The target was a DUF2017 family protein from Propionibacteriaceae.

Target sequence: MGRFSRRGVQTVLTLDGLEQELLPNLVQQLLDVLEHDQQTAAATRRRDSPDASVPDARSAGPDDDPFHVWEASFSESETIEDEDFDDPDPITARLFPSAYSDDPEAAYDFRRFTQADERRQKVAECRLVLEDLDHLSSRGRVQIPADHLQAWLRTLNNLRLVLSVLLGITDEVSADEAAQLPDDDPRAVVHQYYGWLGWMLESLLETLAEPA

Starting minibinder: MSPHEILFLLFLLFFSMGEPELKEAYKEYIREEDLDKMEKRLEEIREKRKDEDFKKLYKILKEAIEEVKEERKQ

Structure prediction before any mutation:
Amino acid sequence: MGRFSRRGVQTVLTLDGLEQELLPNLVQQLLDVLEHDQQTAAATRRRDSPDASVPDARSAGPDDDPFHVWEASFSESETIEDEDFDDPDPITARLFPSAYSDDPEAAYDFRRFTQADERRQKVAECRLVLEDLDHLSSRGRVQIPADHLQAWLRTLNNLRLVLSVLLGITDEVSADEAAQLPDDDPRAVVHQYYGWLGWMLESLLETLAEPA
Amino acid sequence: MSPHEILFLLFLLFFSMGEPELKEAYKEYIREEDLDKMEKRLEEIREKRKDEDFKKLYKILKEAIEEVKEERKQ
Repeated sequence: MGRFSRRGVQTVLTLDGLEQELLPNLVQQLLDVLEHDQQTAAATRRRDSPDASVPDARSAGPDDDPFHVWEASFSESETIEDEDFDDPDPITARLFPSAYSDDPEAAYDFRRFTQADERRQKVAECRLVLEDLDHLSSRGRVQIPADHLQAWLRTLNNLRLVLSVLLGITDEVSADEAAQLPDDDPRAVVHQYYGWLGWMLESLLETLAEPA
Repeated sequence: MSPHEILFLLFLLFFSMGEPELKEAYKEYIREEDLDKMEKRLEEIREKRKDEDFKKLYKILKEAIEEVKEERKQ
């Protein structure tokens, strides 16, 4: 089980076997999500021509498998428009709650500006975490610089928020339902990783709360 | 599910199921699909994702597509 600990004035992360591959992959996925939306927005702002060719969204049905939804969404939008900001996907809405608050008239431009700044900060934080993870030893240990600890805290929290979206956790009742998923439900695996990230976040918080 | 949700789910399953189990599960999902379209879309994602873990996932998904193509010839 991965954990943070103090070693003198230094914070050390220890990861065991599978965690050494899994954590960098999850952080890379979060970074790719954040950068993809950023790159698409920049490309849209450089275009002068209208684009009338937009593929249809596939209707949701009882056979909604993850690969069909992935394919349809990838085809629909390589551009970002004002409509996309007003109707975000669930992961984006969870990562940027201040940008998607219930105050639609006040500060629409402020909310778009704030999201762009928050996105840049999350990208920078993911990059710091990935940089540290590149220094994992063969025994799964890495020293974390003190000025990177906030980036670690926020990135672990953001990964937990992403998994909570996959689990449908919005309140205590839905959290209890997620904890009781049957073993043959693919989301039961997601709940295991959600618990693991929670354990790591608690370990980091405990380490930060102790005097040096 | 949104495309971000699907990508996270695919990677979590990749780390949980092992390669043979994930390949067989994906083959069942694509068995009735237009495989040329599925392959084209996989290549488009590959052009945008260069990380080593996606390369491993790509290999599994590509092998699944090719195996279903071969099964259809029978």

All the structures and binding effects that follow came from computation rather than measurement.

## Variant 1: D53->N

In our computational screen, D53->N was predicted to leave binding about the same, so the starting design remained the current lead. The binder's aspartate, on helix 4, had hydrogen-bonded to target N25 while sitting near the negative charge of target E21. Asparagine removed that repulsion and still touched N25, but lost the hydrogen bond. Perhaps the effects cancelled.

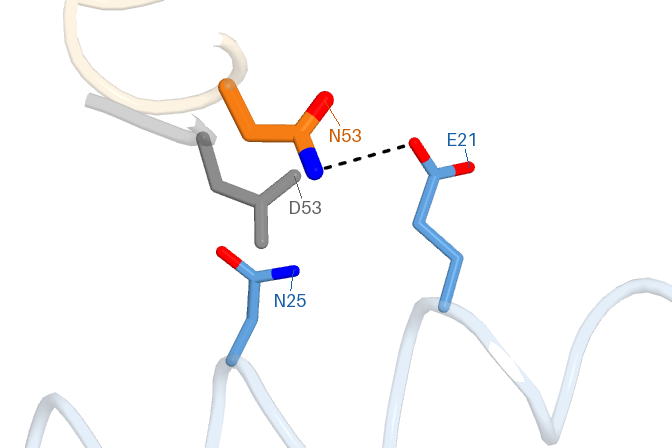
D53->N beside target E21 and N25, with the old side chain in gray, the new one in orange and target residues in blue. Each close-up shows one of several predicted models, with close polar atoms joined by dashes; a bond that most other predictions lack is treated as absent in the text.

## Variant 2: S2->N

The binder bearing S2->N was predicted to stick less well than the current lead. This loop serine had only grazed target D89 and P90, and the variant could not be placed reliably, so the contacts left the loss unexplained.

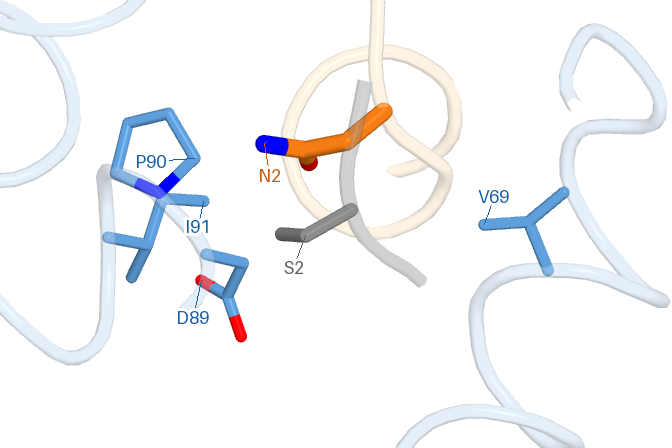
S2->N with target V69, D89, P90 and I91.

## Variant 3: E5->S

Next came E5->S, and relative to the current lead, predicted binding deteriorated. The glutamate on binder helix 1 had rested against target I91, V165 and L166. The variant's position was uncertain, but serine may have been too short to cover that hydrophobic patch as glutamate's carbon stem had.

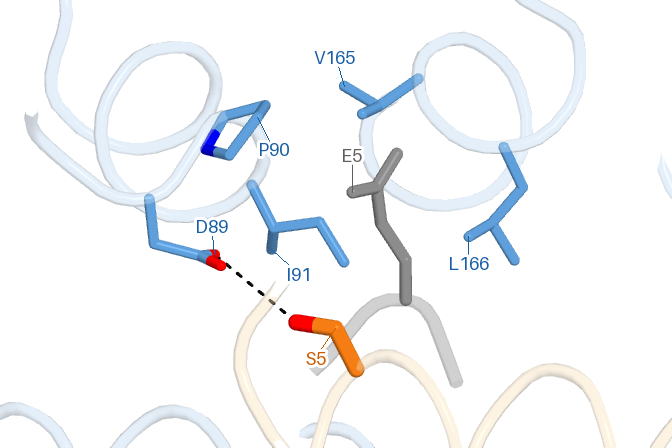
E5->S with target D89, P90, I91, V165 and L166.

## Variant 4: F8->N

Incorporating F8->N reduced the expected affinity. On binder helix 1, the phenylalanine had nestled among target L26, Q29, L30 and V162. No dependable pose emerged with asparagine, which was probably too small and polar for this mostly greasy site.

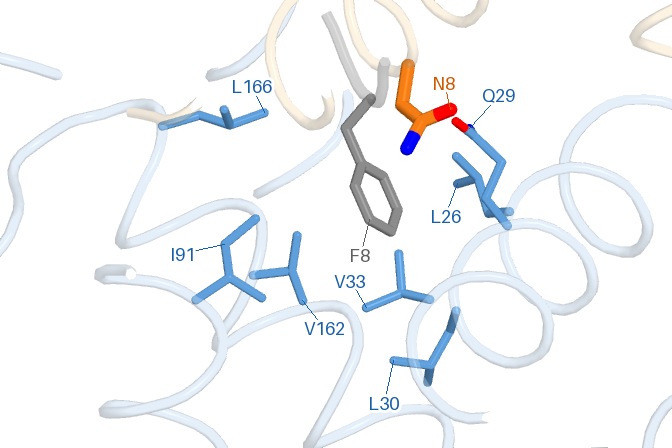
F8->N laid onto the earlier design's pose, among target residues including L26, Q29, L30 and V162.

## Variant 5: E5->P

The modelled interaction between the target and the E5->P variant suffered, and the starting design still led. There was no reliable structure to inspect. Like serine, proline probably lacked the reach to cover target I91, V165 and L166, and it may also have distorted the binder's helix.

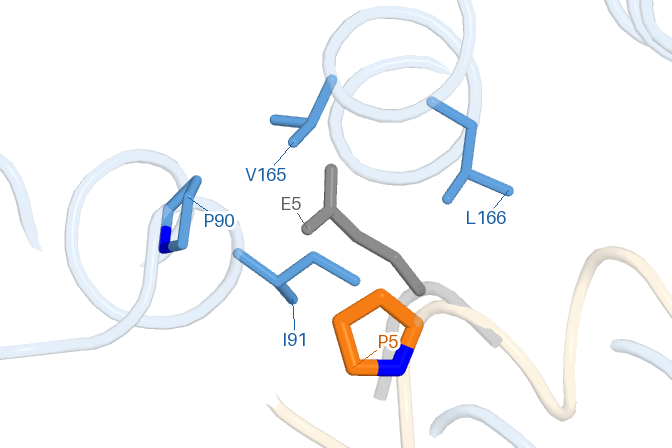
E5->P with target P90, I91, V165 and L166.

## Variant 6: F11->I

Versus the current lead, F11->I was predicted to bind far better, and it took over. The ring on binder helix 1 had lain against target N25 and Q29, whereas isoleucine touched only Q29. The binder shifted, bringing its L12 against target L163 and its Y29 against target P186. Binder S16 traded its hydrogen bond to target Y193 for simple packing. The smaller side chain may have let the whole binder settle more snugly.

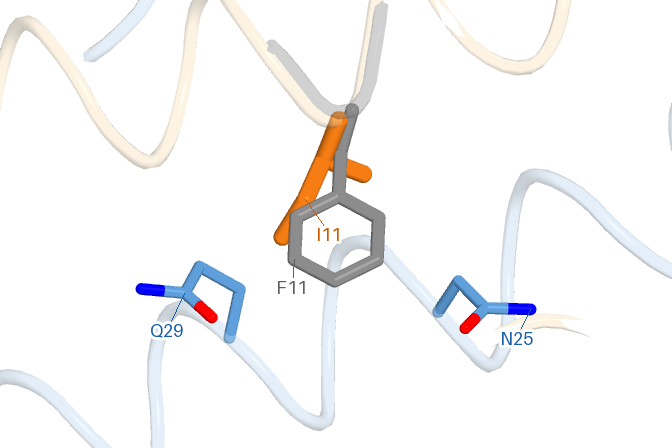
F11->I beside target N25 and Q29.

## Variant 7: R49->T

In our screen, R49->T was predicted to weaken binding greatly. In the current lead, this loop arginine hydrogen-bonded to target N25 and leaned on target Q28. The variant had no trustworthy placement, but threonine was plausibly too short to bridge the gap.

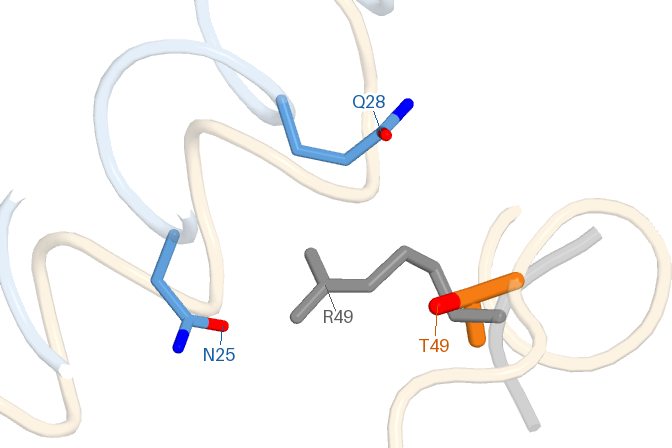
R49->T laid onto the earlier design's pose, with target N25 and Q28.

## Variant 8: H4->N

The binder bearing H4->N stuck better in the model and became the current lead. Histidine, early in binder helix 1, had touched target V33, H36 and D89 and hydrogen-bonded to target D37. Asparagine stayed against V33 and D89 and hydrogen-bonded to D89 instead, while binder S16 lost its packing against target Y193. A compact amide may have fitted better beside the target's aspartate.

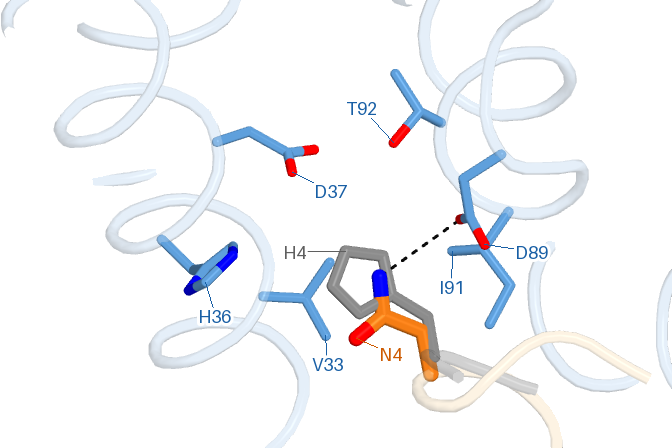
H4->N among target residues including V33, H36, D37 and D89.

## Variant 9: E5->R

For E5->R, computed binding deteriorated sharply relative to the current lead. The binder's glutamate had covered target P90, I91, V165 and L166. Arginine kept P90 and I91 and reached target D89, but left V165 and L166. The pose moved, and binder L12 lost target L163. Approaching an opposite charge apparently could not repay the lost hydrophobic packing.

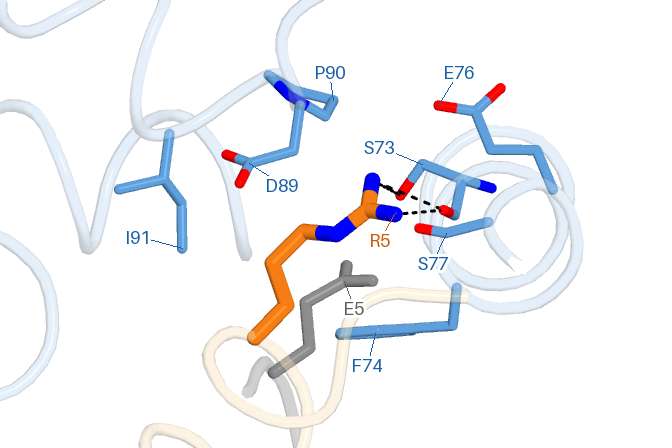
E5->R with target residues including F74, E76, D89, P90 and I91.

## Variant 10: M1->S, L9->I and I45->L

Incorporating M1->S, L9->I and I45->L boosted predicted affinity, and all three were carried forward. Binder position 1 made no lasting contact before or after. On helix 1, L9 had skimmed target L166 and V190, whereas I9 settled against L166. On helix 3, I45 had brushed target Q29 and D32, whereas L45 pressed against D32. Binder R49 also gained a salt bridge to D32. Closer packing and charge pairing may both have helped, but no single swap could take the credit.

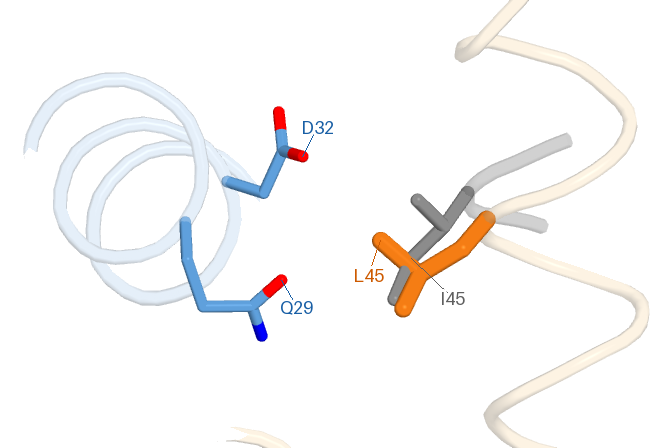
I45->L beside target Q29 and D32.

## Variant 11: L7->I

The computed interaction between the target and the L7->I variant was essentially unaffected, and the swap was not kept. On binder helix 1, isoleucine turned a glancing touch of target Q29 into real packing, which seemingly added little against that polar residue.

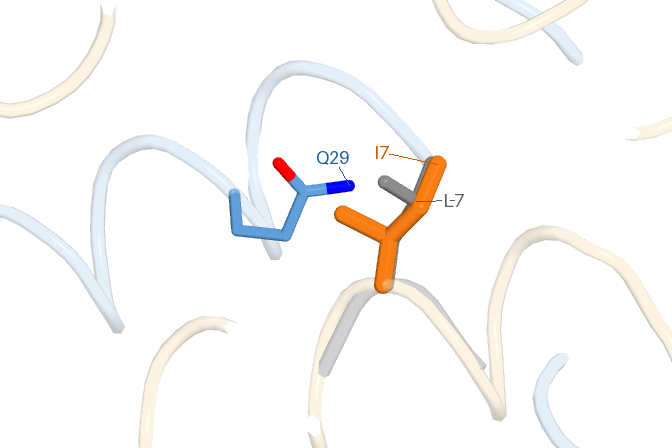
L7->I beside target Q29.

## Variant 12: R41->H

Versus the current lead, R41->H was predicted to bind far worse. Arginine had reached from binder helix 3 to hydrogen-bond with the backbone of target D32 and lie against target H36. Histidine made no consistent contact. Binder L7 and R49 gained contacts with target Q29, but binder Y29 lost target P186, binder L45 lost target D32, and the salt bridge from binder K48 to target E35 broke. The long arginine may have anchored this side of the interface.

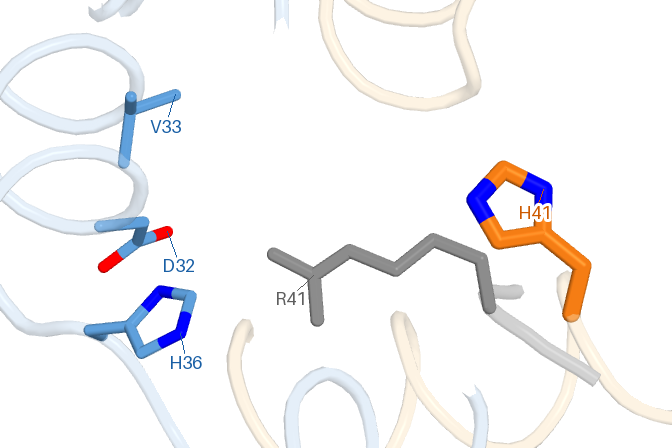
R41->H with target D32, V33 and H36.

## Variant 13: E5->L, L13->Q and D53->N

Together, E5->L, L13->Q and D53->N were predicted to weaken binding severely, and they yielded no convincing pose. Binder E5 had covered the patch around target I91, binder L13 had grazed target V189, and binder D53 had hydrogen-bonded to target N25. D53->N alone had been about neutral, but in an earlier design, so the blame could not be assigned.

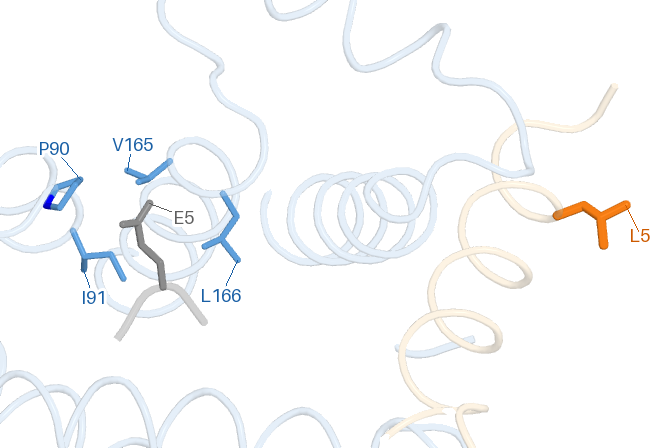
E5->L laid onto the earlier design's pose, with target P90, I91, V165 and L166.

## Variant 14: D53->K

The binder bearing D53->K was expected to stick far less well than the current lead. Lysine offered a charge opposite to target E21, yet it hardly reached E21 and lost the hydrogen bond to target N25. The binder shifted, putting its E5 near the like charge of target D89 and pulling its Y29 off target P186. The original hydrogen bond and pose probably outweighed any relief from repulsion.

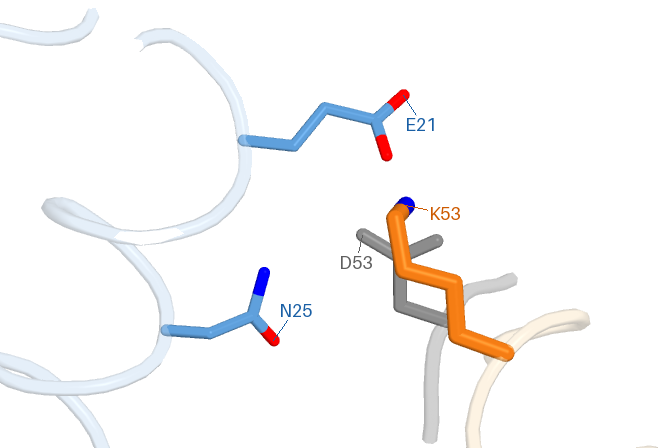
D53->K with target E21 and N25.

## Variant 15: L10->A

With L10->A, predicted binding improved, and this variant became the current lead. Neither leucine nor alanine at this spot on binder helix 1 made steady contact with the target, so the contacts did not explain the gain.

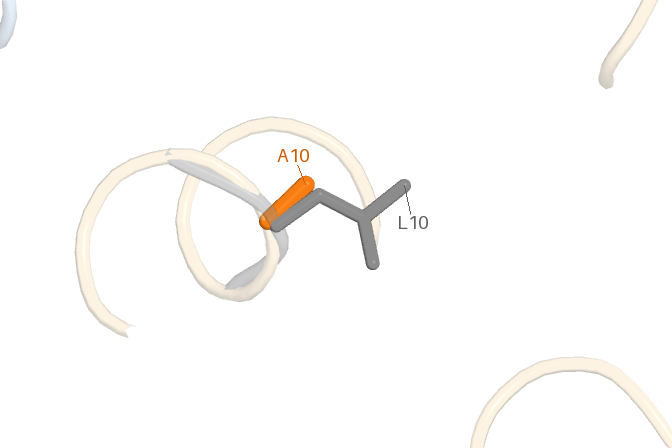
L10->A, with no target residue close enough to be drawn.

## Variant 16: S1->M, N4->S and I11->F

Incorporating S1->M, N4->S and I11->F reduced the modelled affinity. Binder position 1 still had no stable contact. Binder N4 had rested on target V33 and D89, while serine only brushed them and target I91. Binder I11 had touched target L26 and Q29, while phenylalanine exchanged L26 for polar N25. That agreed with the earlier preference for isoleucine, although the other swaps may have contributed.

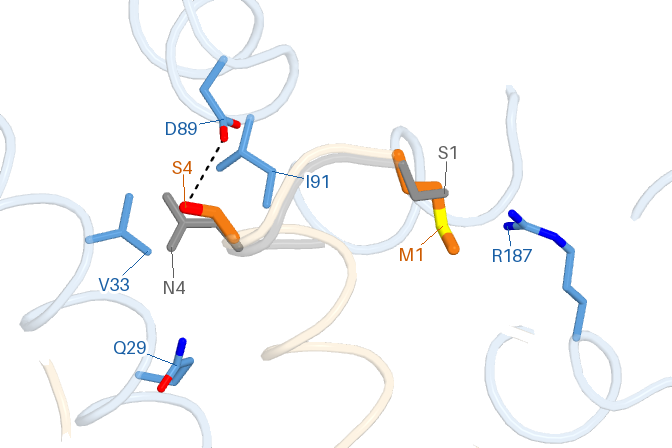
N4->S and S1->M with target Q29, V33, D89, I91 and R187.

## Variant 17: I9->T, I11->Y and L45->Y

With I9->T, I11->Y and L45->Y, the predicted interaction suffered badly, and the current lead stayed. Threonine loosened the packing on target L166. Binder Y11 kept target Q29 but lost L26, and binder Y45 added target Q29 to its D32 contact. Binder L13 gained target P186 and V189, and binder S16 also met V189. However, the hydrogen bonds from binder R41 to target D32 and from binder D53 to target N25 disappeared. Those losses may have outweighed the new packing, though no swap was isolated.

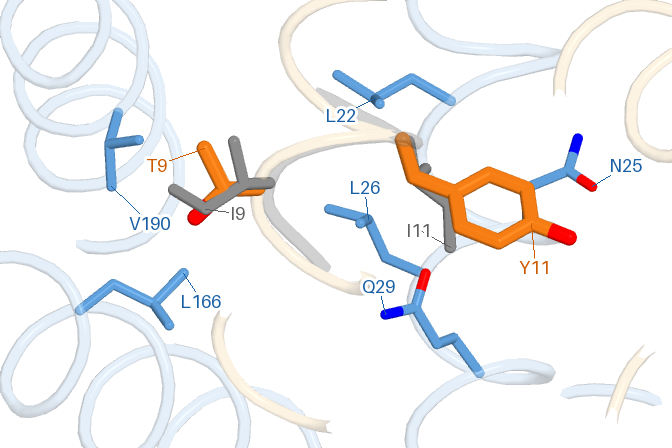
I11->Y and I9->T with target L22, N25, L26, Q29, L166 and V190.

## What the target wanted

The best design carried M1->S, H4->N, L9->I, L10->A, F11->I and I45->L. It was predicted to bind far better than the start, with a confidently modelled interface.

Final sequence: SSPNEILFIAILLFFSMGEPELKEAYKEYIREEDLDKMEKRLEELREKRKDEDFKKLYKILKEAIEEVKEERKQ

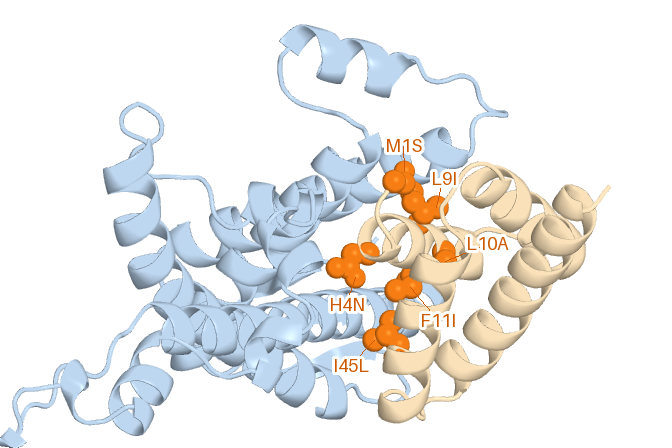
The final complex, with the target in pale blue, the binder in pale orange and side chains that differ from the start as orange spheres.

The predictions favored a hydrophobic face on binder helix 1. Its F8 sat among target L26, L30, I91, V162 and L166. Binder L12 met target L26, L163, V190 and Y193, and binder F15 lay around target L18 and L22, though neither was varied. Isoleucine was preferred over phenylalanine at binder position 11, and it also appeared to suit position 9. Asparagine was favored at position 4, beside target V33 and D89. At position 5, glutamate lying across target I91, V165 and L166 beat serine, proline and arginine.

On the polar side, the predictions favored long arginines at binder positions 41 and 49, both reaching target D32, with binder L45 packed between them and binder K48 paired with target E35. At binder position 53, aspartate or asparagine served beside target N25. The models argued against shortening those arginines, putting a small polar residue at position 8, and reversing the charges at positions 5 or 53, even with an acidic target residue nearby.